The target is a rubrerythrin diiron-binding domain-containing protein from Synergistales.

Target sequence: MELERKILEFALKMEKEARDFYLSAKNRVSNPNTKLLIDYLADWELSHCKFIEDQLNKIKSTGKWDTYAATEMDEETAQEILRKPWVEEELQTSLIADVSDISVLRMALSLERDFNNFYTKASQKIDQPDGKKVLNKLAGWEAEHMRIIDEQIKEMHRDFMAEMGFEPF

Starting minibinder sequence: GDEEEKAREKVEIAIKNYGPENEPILLEALKELVLAGMPDLKNDQQFMNDIAFLLLDFIEFALEEGLSSEQTTKLANKAFDKIKKQYQ

The two are predicted to dock like this:
């Protein structure tokens, strides 16, 4: 179980650093919907930290993975984010003001992609089926983060096109 | 002026020939365009890069939505003109 423990310890550090990134990034964005998304991402990474800590404790005490832990809570939170309408009509303030927001969202997307890749590759390196299942759950949660961030970026671009008088096909 | 017009032509050609392997060519053309239109950004490389990446994302989005190379070029030029106006 040494490899598995090292994977989870690295993952925990990675998720803590991600949360710190999101908390600091909030100060660099101006769009209210971007601020809300950054807040959700910070909270979501905190729940990943707790999930990973619980796995580490389970492995240390029993030598086993917990394949049923916390999945419904994290998935429910993801569904709330995806279903929750961004409340305010997005004001088209200026493209230059949105440059910082899009820059932050692109950094977030790259970070979440790296997490998805890490968990996917980590699941391939271990032999334990239950460990693969847990690591693939984490990979799936990071893929959900990528979808949410990508949709916000796309929404901002749709607004840019509409402002300039272009209609999508 | 003349440098900006040349950079716009490079961007148009890069959009017309766009593919995943050509992304660096388009990005460099966009950086040239941003600096030509907003020369003071030579002193703020991070912000210059951010504008170029926004324009790249916007161009890629437009092509994915099915706009032609001609439509995408017109859209990219409008977006750049708006950013330049707001910057000044």
């Amino acid at each position: 179980m040494e490899l598995e423990r090292k994977i989870l310890e690295f993952a925990l550090k990675m998720e803590k650093e991600a949360r710190d990134f999101y908390l600091s990034a909030k100060n660099r964005v101006s769009n209210p919907n971007t601020k809300l998304l950054i807040d959700y991402l910070a909270d979501w990474e905190l729940s990943h930290c707790k999930f990973i800590e619980d796995q580490l404790n389970k492995i240390k005490s029993t030598g086993k993975w917990d394949t049923y832990a916390a999945t419904e809570m994290d998935e429910e939170t993801a569904q709330e984010i995806l279903r929750k309408p961004w409340v305010e009509e997005e004001l088209q303030t200026s493209l230059i003001a949105d440059v910082s927001d899009i820059s932050v969202l692109r950094m977030a997307l790259s970070l979440e992609r790296d997490f998805n890749n890490f968990y996917t590759k980590a699941s391939q390196k271990i032999d334990q089926p239950d460990g693969k299942k847990v690591l693939n759950k984490l990979a799936g949660w990071e893929a959900e983060h990528m979808r949410i961030i990508d949709e916000q970026i796309k929404e901002m671009h749709r607004d840019f096109m509409a402002e300039m008088g272009f209609e999508p096909f | 002026g003349d440098e900006e017009e040349k950079a716009r032509e490079k961007v148009e050609i890069a959009i017309k020939n766009y593919g995943p392997e050509n992304e660096p060519i388009l990005l460099e053309a966009l950086k040239e365009l941003v600096l030509a239109g907003m020369p003071d950004l030579k002193n703020d490389q991070q912000f210059m890069n951010d504008i170029a990446f926004l324009l790249l994302d916007f161009i890629e989005f437009a092509l994915e939505e099915g706009l032609s190379s001609e439509q995408t070029t017109k859209l990219a030029n409008k977006a750049f003109d708006k950013i330049k106006k707001q910057y000044q």

All structures and binding outcomes here are computed predictions, not laboratory measurements.

## Mutant 1

Q: Would F53W with Q86H strengthen how the starting binder grips the target?

A: No, the predicted grip weakens, so the starting design stays. Binder Q86 rests against target S94 and I96 and hydrogen-bonds to the backbone of L95 and I96, whereas H86 holds no lasting contact. Binder W53 reaches target R106, which F53 does not. The lost hydrogen bonds may outweigh that gain, though the changes are not tested separately.

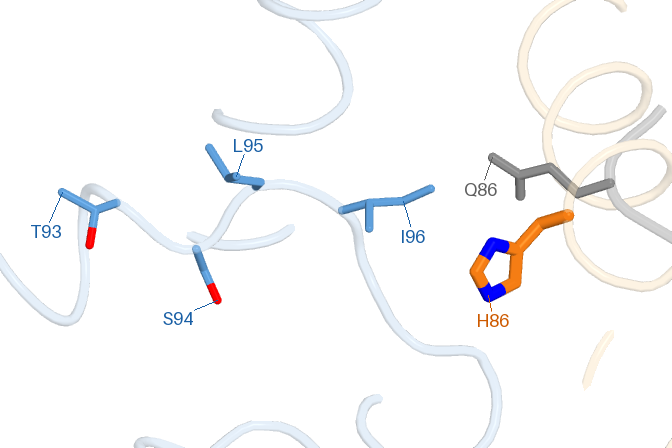
Binder Q86H beside target S94, L95 and I96, with the old side chain gray, the new one orange and target residues blue. Dashes in these pictures mark polar contacts in a single prediction; the text follows the consensus of the predictions, so the two can differ.

## Mutant 2

Q: Is L75W worth making in the binder?

A: Probably not; binding is predicted to fall. Binder L75 nestles among target M161, M164 and F166, and W75 loses M161. Nearby, binder K78 loses its hydrogen bond to the backbone of target M164. The bulky indole may fit this nonpolar patch less neatly than leucine.

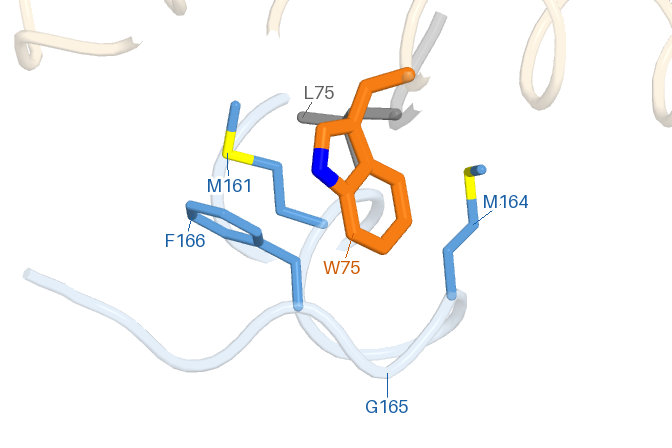
Binder L75W with target M161, M164 and F166.

## Mutant 3

Q: With F47M and K74S, does the binder hold the target better or worse than the best design so far?

A: Neither; predicted binding is about equal, and the changes are not kept. Binder F47 lies against target I96 and V99, while M47 only grazes I96. Binder S74 gives up the faint contact K74 has with target F166. Binder I51 picks up target I96, which may offset these losses.

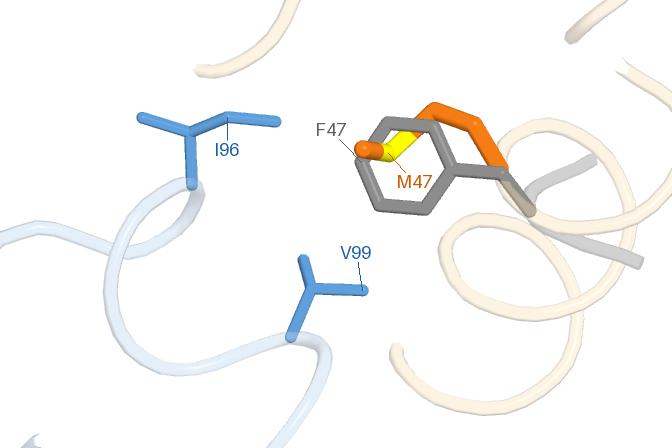
Binder F47M with target I96 and V99.

## Mutant 4

Q: What verdict would you give F58L with Q86E for binding the target?

A: Favourable; predicted binding goes up, making this the best design so far. Binder E86 keeps glutamine's hydrogen bonds to the backbone of target L95 and I96 and adds one to S94, whose hydroxyl is a natural partner for a carboxylate. Binder L58, smaller than F58, retains target H157 and F160 but releases M161 and M164, while binder L54 gains target L95 and D98. Either change, or both, could be responsible.

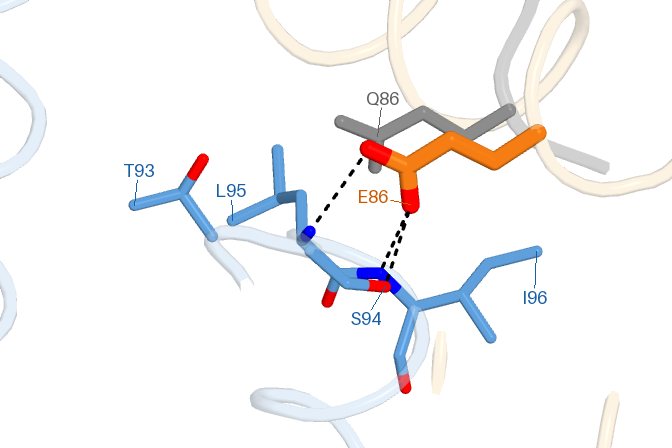
Binder Q86E with target S94, L95 and I96.

## Mutant 5

Q: Is L75S with I83F a help, a hindrance, or neither for binding the target?

A: A severe hindrance, by prediction. Beforehand, binder L75 sits against target F160, M161, M164 and F166, and binder I83 against target L95 and I96. The mutant cannot be placed reliably on the target, so its contacts are unknown. Small, polar serine may leave a nonpolar patch uncovered, and phenylalanine may crowd its neighbours.

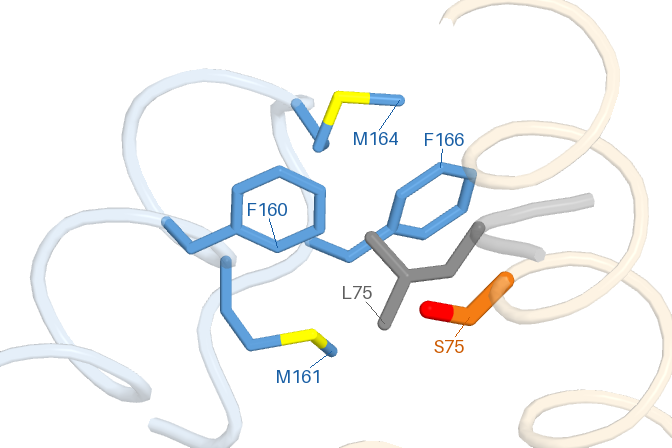
Binder L75S with target F160, M161, M164 and F166.

## Mutant 6

Q: Would one expect a mutant with L54Q and L67M to bind less well than the best design so far?

A: Yes, weaker binding is expected. Binder L54 leans on target L95, D98, V99 and I102. Q54 hydrogen-bonds to the backbone of target L95, but its packing shrinks to V99 and I102. Binder M67 meets target M161 and F166 just as leucine does. A polar amide in largely hydrophobic surroundings is a plausible cost, though it is not tested alone.

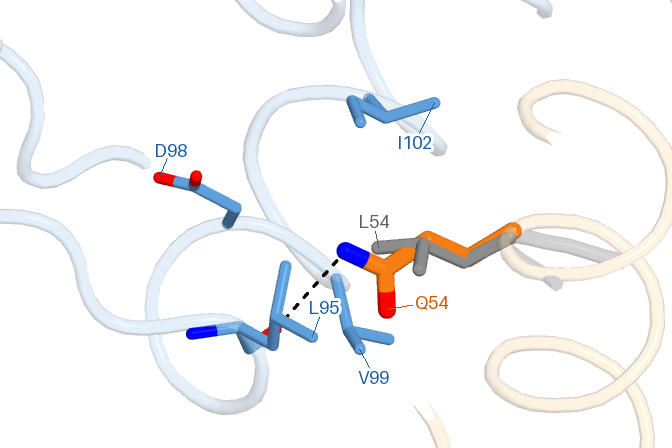
Binder L54Q with target L95, D98, V99 and I102.

## Mutant 7

Q: Would F61E tighten the binder's hold on the target?

A: No, the modelled hold is far weaker. The ring of binder F61 lies along target K154, H157, R158 and M161, whereas E61 only brushes K154, H157 and M161. An acid might seem suited to lysine and arginine, but no salt bridge appears. Their long carbon stems probably serve here as a surface for a nonpolar ring.

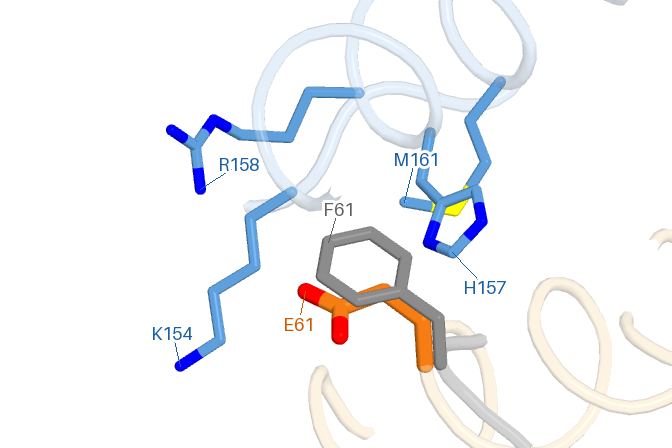
Binder F61E with target K154, H157, R158 and M161.

## Mutant 8

Q: Suppose the binder takes E86T. Is that worthwhile?

A: Probably not; a drop in binding is predicted. Binder T86 still touches target I96, but the hydrogen bonds from E86 to target S94 and the backbone of L95 and I96 disappear. Threonine is likely too short to reach those partners.

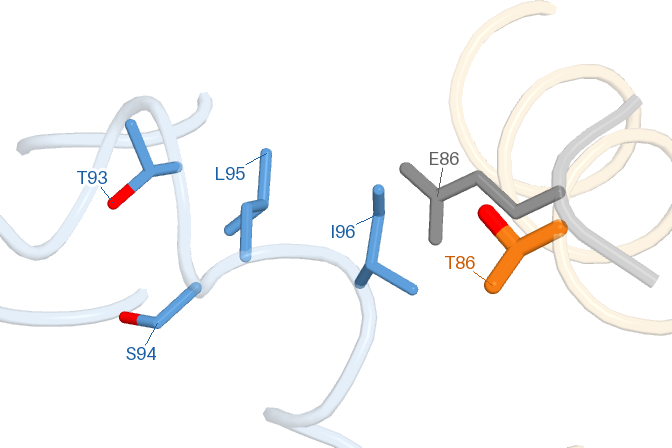
Binder E86T with target S94, L95 and I96.

## Mutant 9

Q: With F61I and K82R, does the binder fare better or worse than the best design so far?

A: Worse, in predicted binding. Binder I61 keeps target K154 and H157 but loses the ring's contacts with R158 and M161. At binder position 82, arginine keeps target L95, drops F160 and forms a salt bridge with E163. The reduced coverage at position 61 may cost more than the bridge returns, but the two effects cannot be separated.

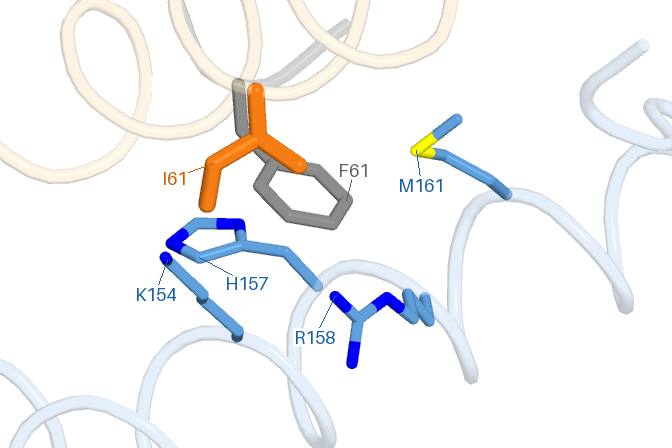
Binder F61I with target K154, H157, R158 and M161.

## Mutant 10

Q: How would you judge E86T with Y87V for binding the target?

A: Unfavourable; computed binding goes down. Binder T86 again lacks glutamate's hydrogen bonds to target S94, L95 and I96, while binder V87 touches target I96 as tyrosine does. E86T is already unfavourable alone, and valine does not rescue it.

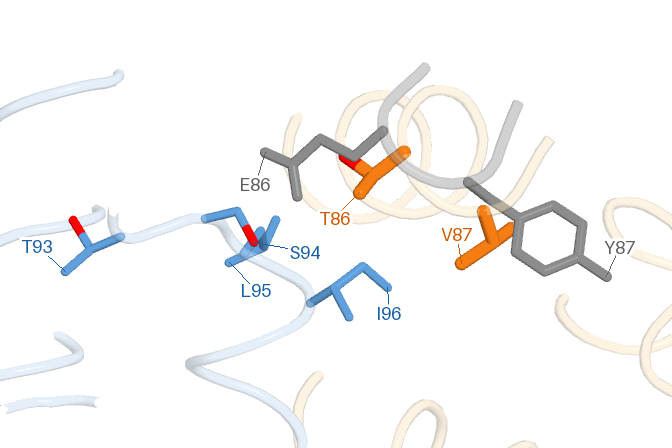
Binder E86T and Y87V with target S94, L95 and I96.

## Mutant 11

Q: Would you call D57V with L58F a help, a hindrance, or neither?

A: A large hindrance to predicted binding, with the binder sitting differently on the target. Binder D57 forms a salt bridge with target R106 and a hydrogen bond to H157; V57 can make neither and merely skims R106. Binder L58 contacts target H157 and F160, but F58 finds no stable partner. Since the starting design accommodates F58, losing the aspartate seems the likelier cause.

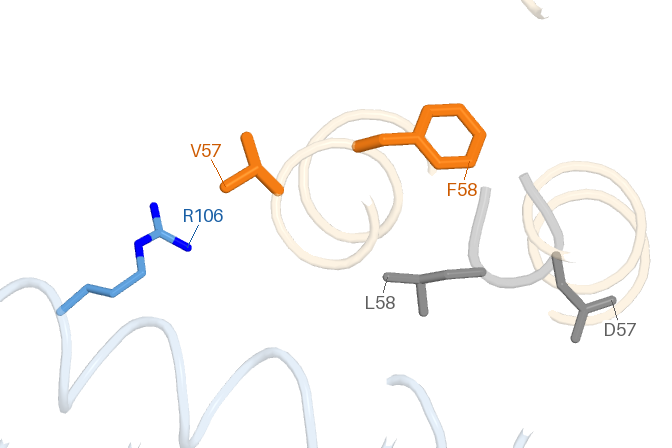
Binder D57V and L58F near target R106, with the old binder laid onto the new pose.

## Mutant 12

Q: Should one anticipate weaker binding from L67M with Y87W than from the best design so far?

A: No, comparable binding is anticipated, and neither change is carried forward. Binder M67 keeps leucine's contacts with target M161 and F166, and binder W87 keeps tyrosine's with target I96. Both positions appear to tolerate similar side chains, which also points to L54Q as the more likely problem in mutant 6.

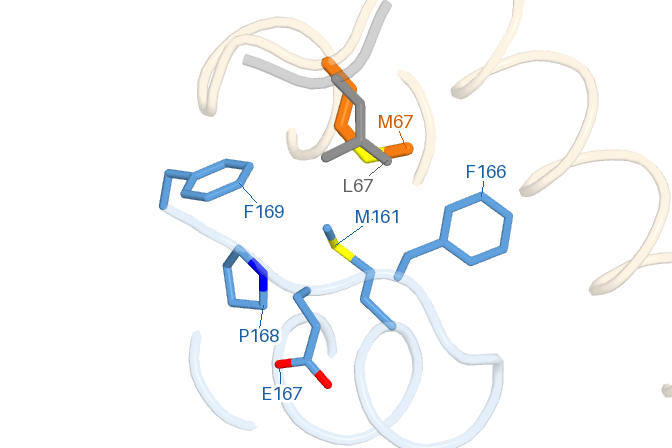
Binder L67M with target M161, F166 and F169.

## Mutant 13

Q: Would A62I with E65G strengthen the binder's grip?

A: Yes, predicted binding strengthens, and both join F58L and Q86E in the best design so far. Binder position 62 grazes target M161 before and after, with isoleucine also brushing F169. Binder E65 lightly touches target P168 and F169, and G65 only F169. Binder F61 and L67 now settle against target F169, perhaps given room by glycine. Other contacts are lost, however, so the gain is only partly explained.

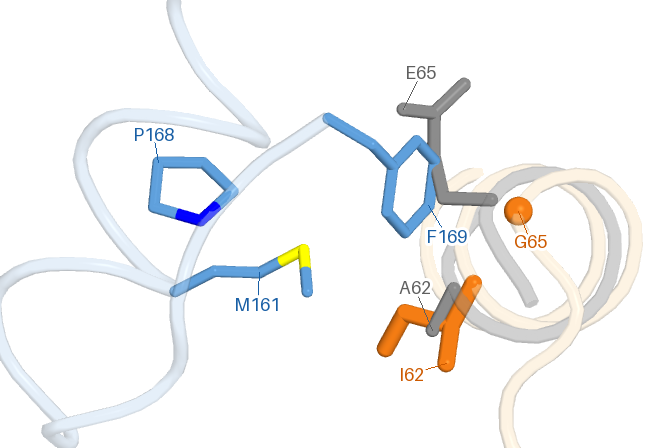
Binder E65G and A62I with target M161, P168 and F169.

## Mutant 14

Q: What about L54Y for the binder: is it worth it?

A: Probably, yes. A gain in binding is predicted, and this becomes the best design so far. Binder Y54 keeps leucine's contacts with target V99 and I102 and trades D98 for H157. The longer aromatic side chain seems to bridge two helical stretches of the target while still covering the nonpolar surface.

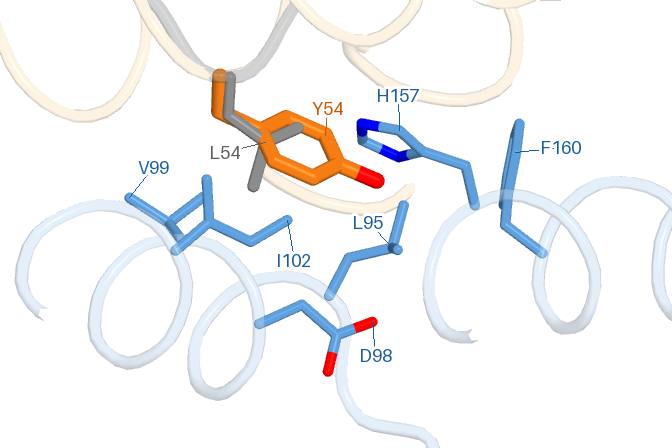
Binder L54Y with target D98, V99, I102 and H157.

## Mutant 15

Q: Does a mutant carrying G65V and K78W bind the target more or less tightly than the best design so far?

A: Much less tightly, according to the prediction. Beforehand, binder G65 just reaches target F169, and binder K78 lies against target M164. No dependable arrangement emerges for the mutant, so contacts cannot show the cause. Added bulk at either position might obstruct the fit.

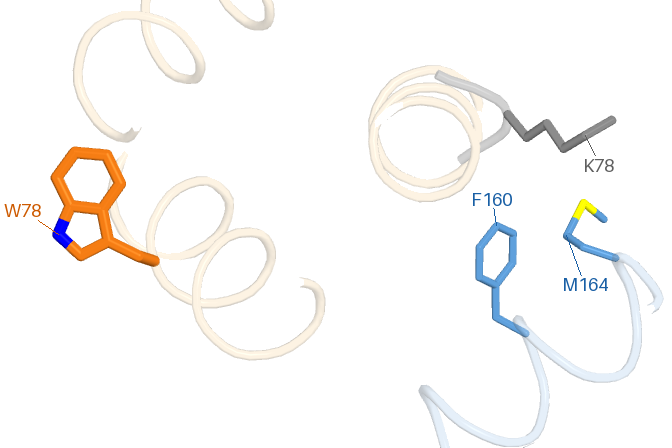
Binder K78W with target F160 and M164, the mutant laid onto the earlier design's pose.

## Mutant 16

Q: What is your verdict on F61I with G65I for binding the target?

A: Strongly unfavourable; predicted binding falls steeply. Beforehand, binder F61 spans target K154, H157, R158, M161 and F169, with binder G65 at the edge of target F169. The mutant's placement is too uncertain to read new contacts. Losing the ring fits the earlier setbacks at position 61, and a branched side chain at 65 may add to the cost.

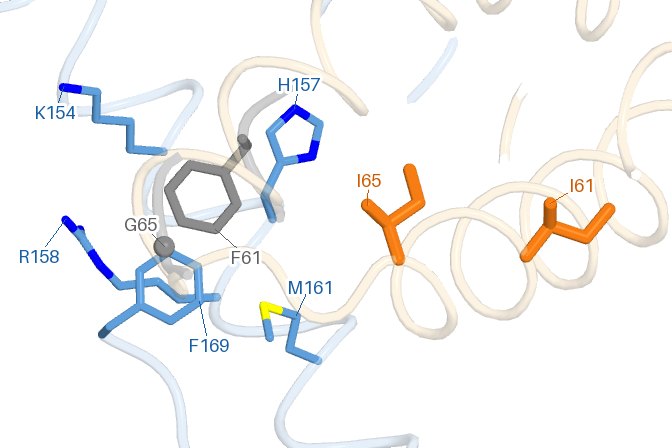
Binder F61I and G65I with target K154, H157, R158, M161 and F169, the mutant laid onto the earlier design's pose.

## The best design and its lessons

Mutant 14 is the overall best, carrying L54Y, F58L, A62I, E65G and Q86E. It is predicted to bind far better than the starting design, and its interface is modelled with confidence.

Final sequence: GDEEEKAREKVEIAIKNYGPENEPILLEALKELVLAGMPDLKNDQQFMNDIAFYLLDLIEFILEGGLSSEQTTKLANKAFDKIKKEYQ

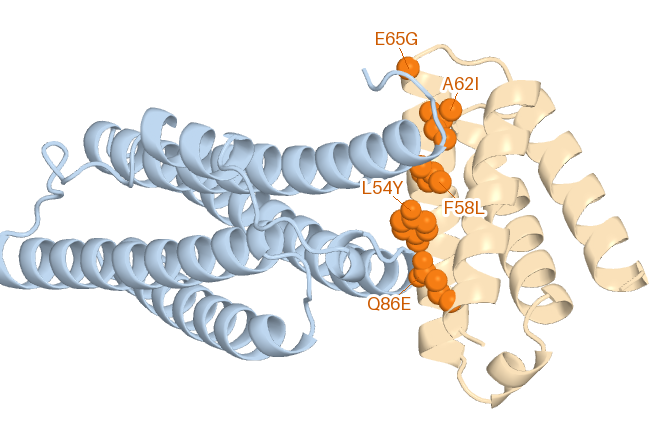
The whole final complex, with the target pale blue, the binder pale orange and side chains that differ from the start as orange spheres.

The predictions favour a largely hydrophobic binder face with well-placed polar anchors. On one binder helix, they favour aromatic rings at 54, reaching target V99, I102 and H157, and at 61, covering target K154, H157, R158, M161 and F169. Between them, binder L58 meets target H157 and F160, and acidic D57 pairs with target R106 and H157. Binder I62 and G65 are supported only as a pair.

On the next binder helix, the predictions favour a medium-sized nonpolar residue at 75, against target M164 and F166, and a long hydrogen-bond acceptor such as glutamate at 86, reaching target S94 and the backbone of L95 and I96. Binder I83 and Y87 add nonpolar cover at target I96, while binder positions 47, 67, 74 and 87 appear to allow some variation.

The clearest things to avoid, each tested alone, are glutamate at binder position 61, tryptophan at 75 and threonine at 86. Paired changes also cast suspicion on glutamine at 54, valine at 57, isoleucine at 61, branched side chains at 65, serine at 75, histidine at 86, and bulky rings at 78 or 83.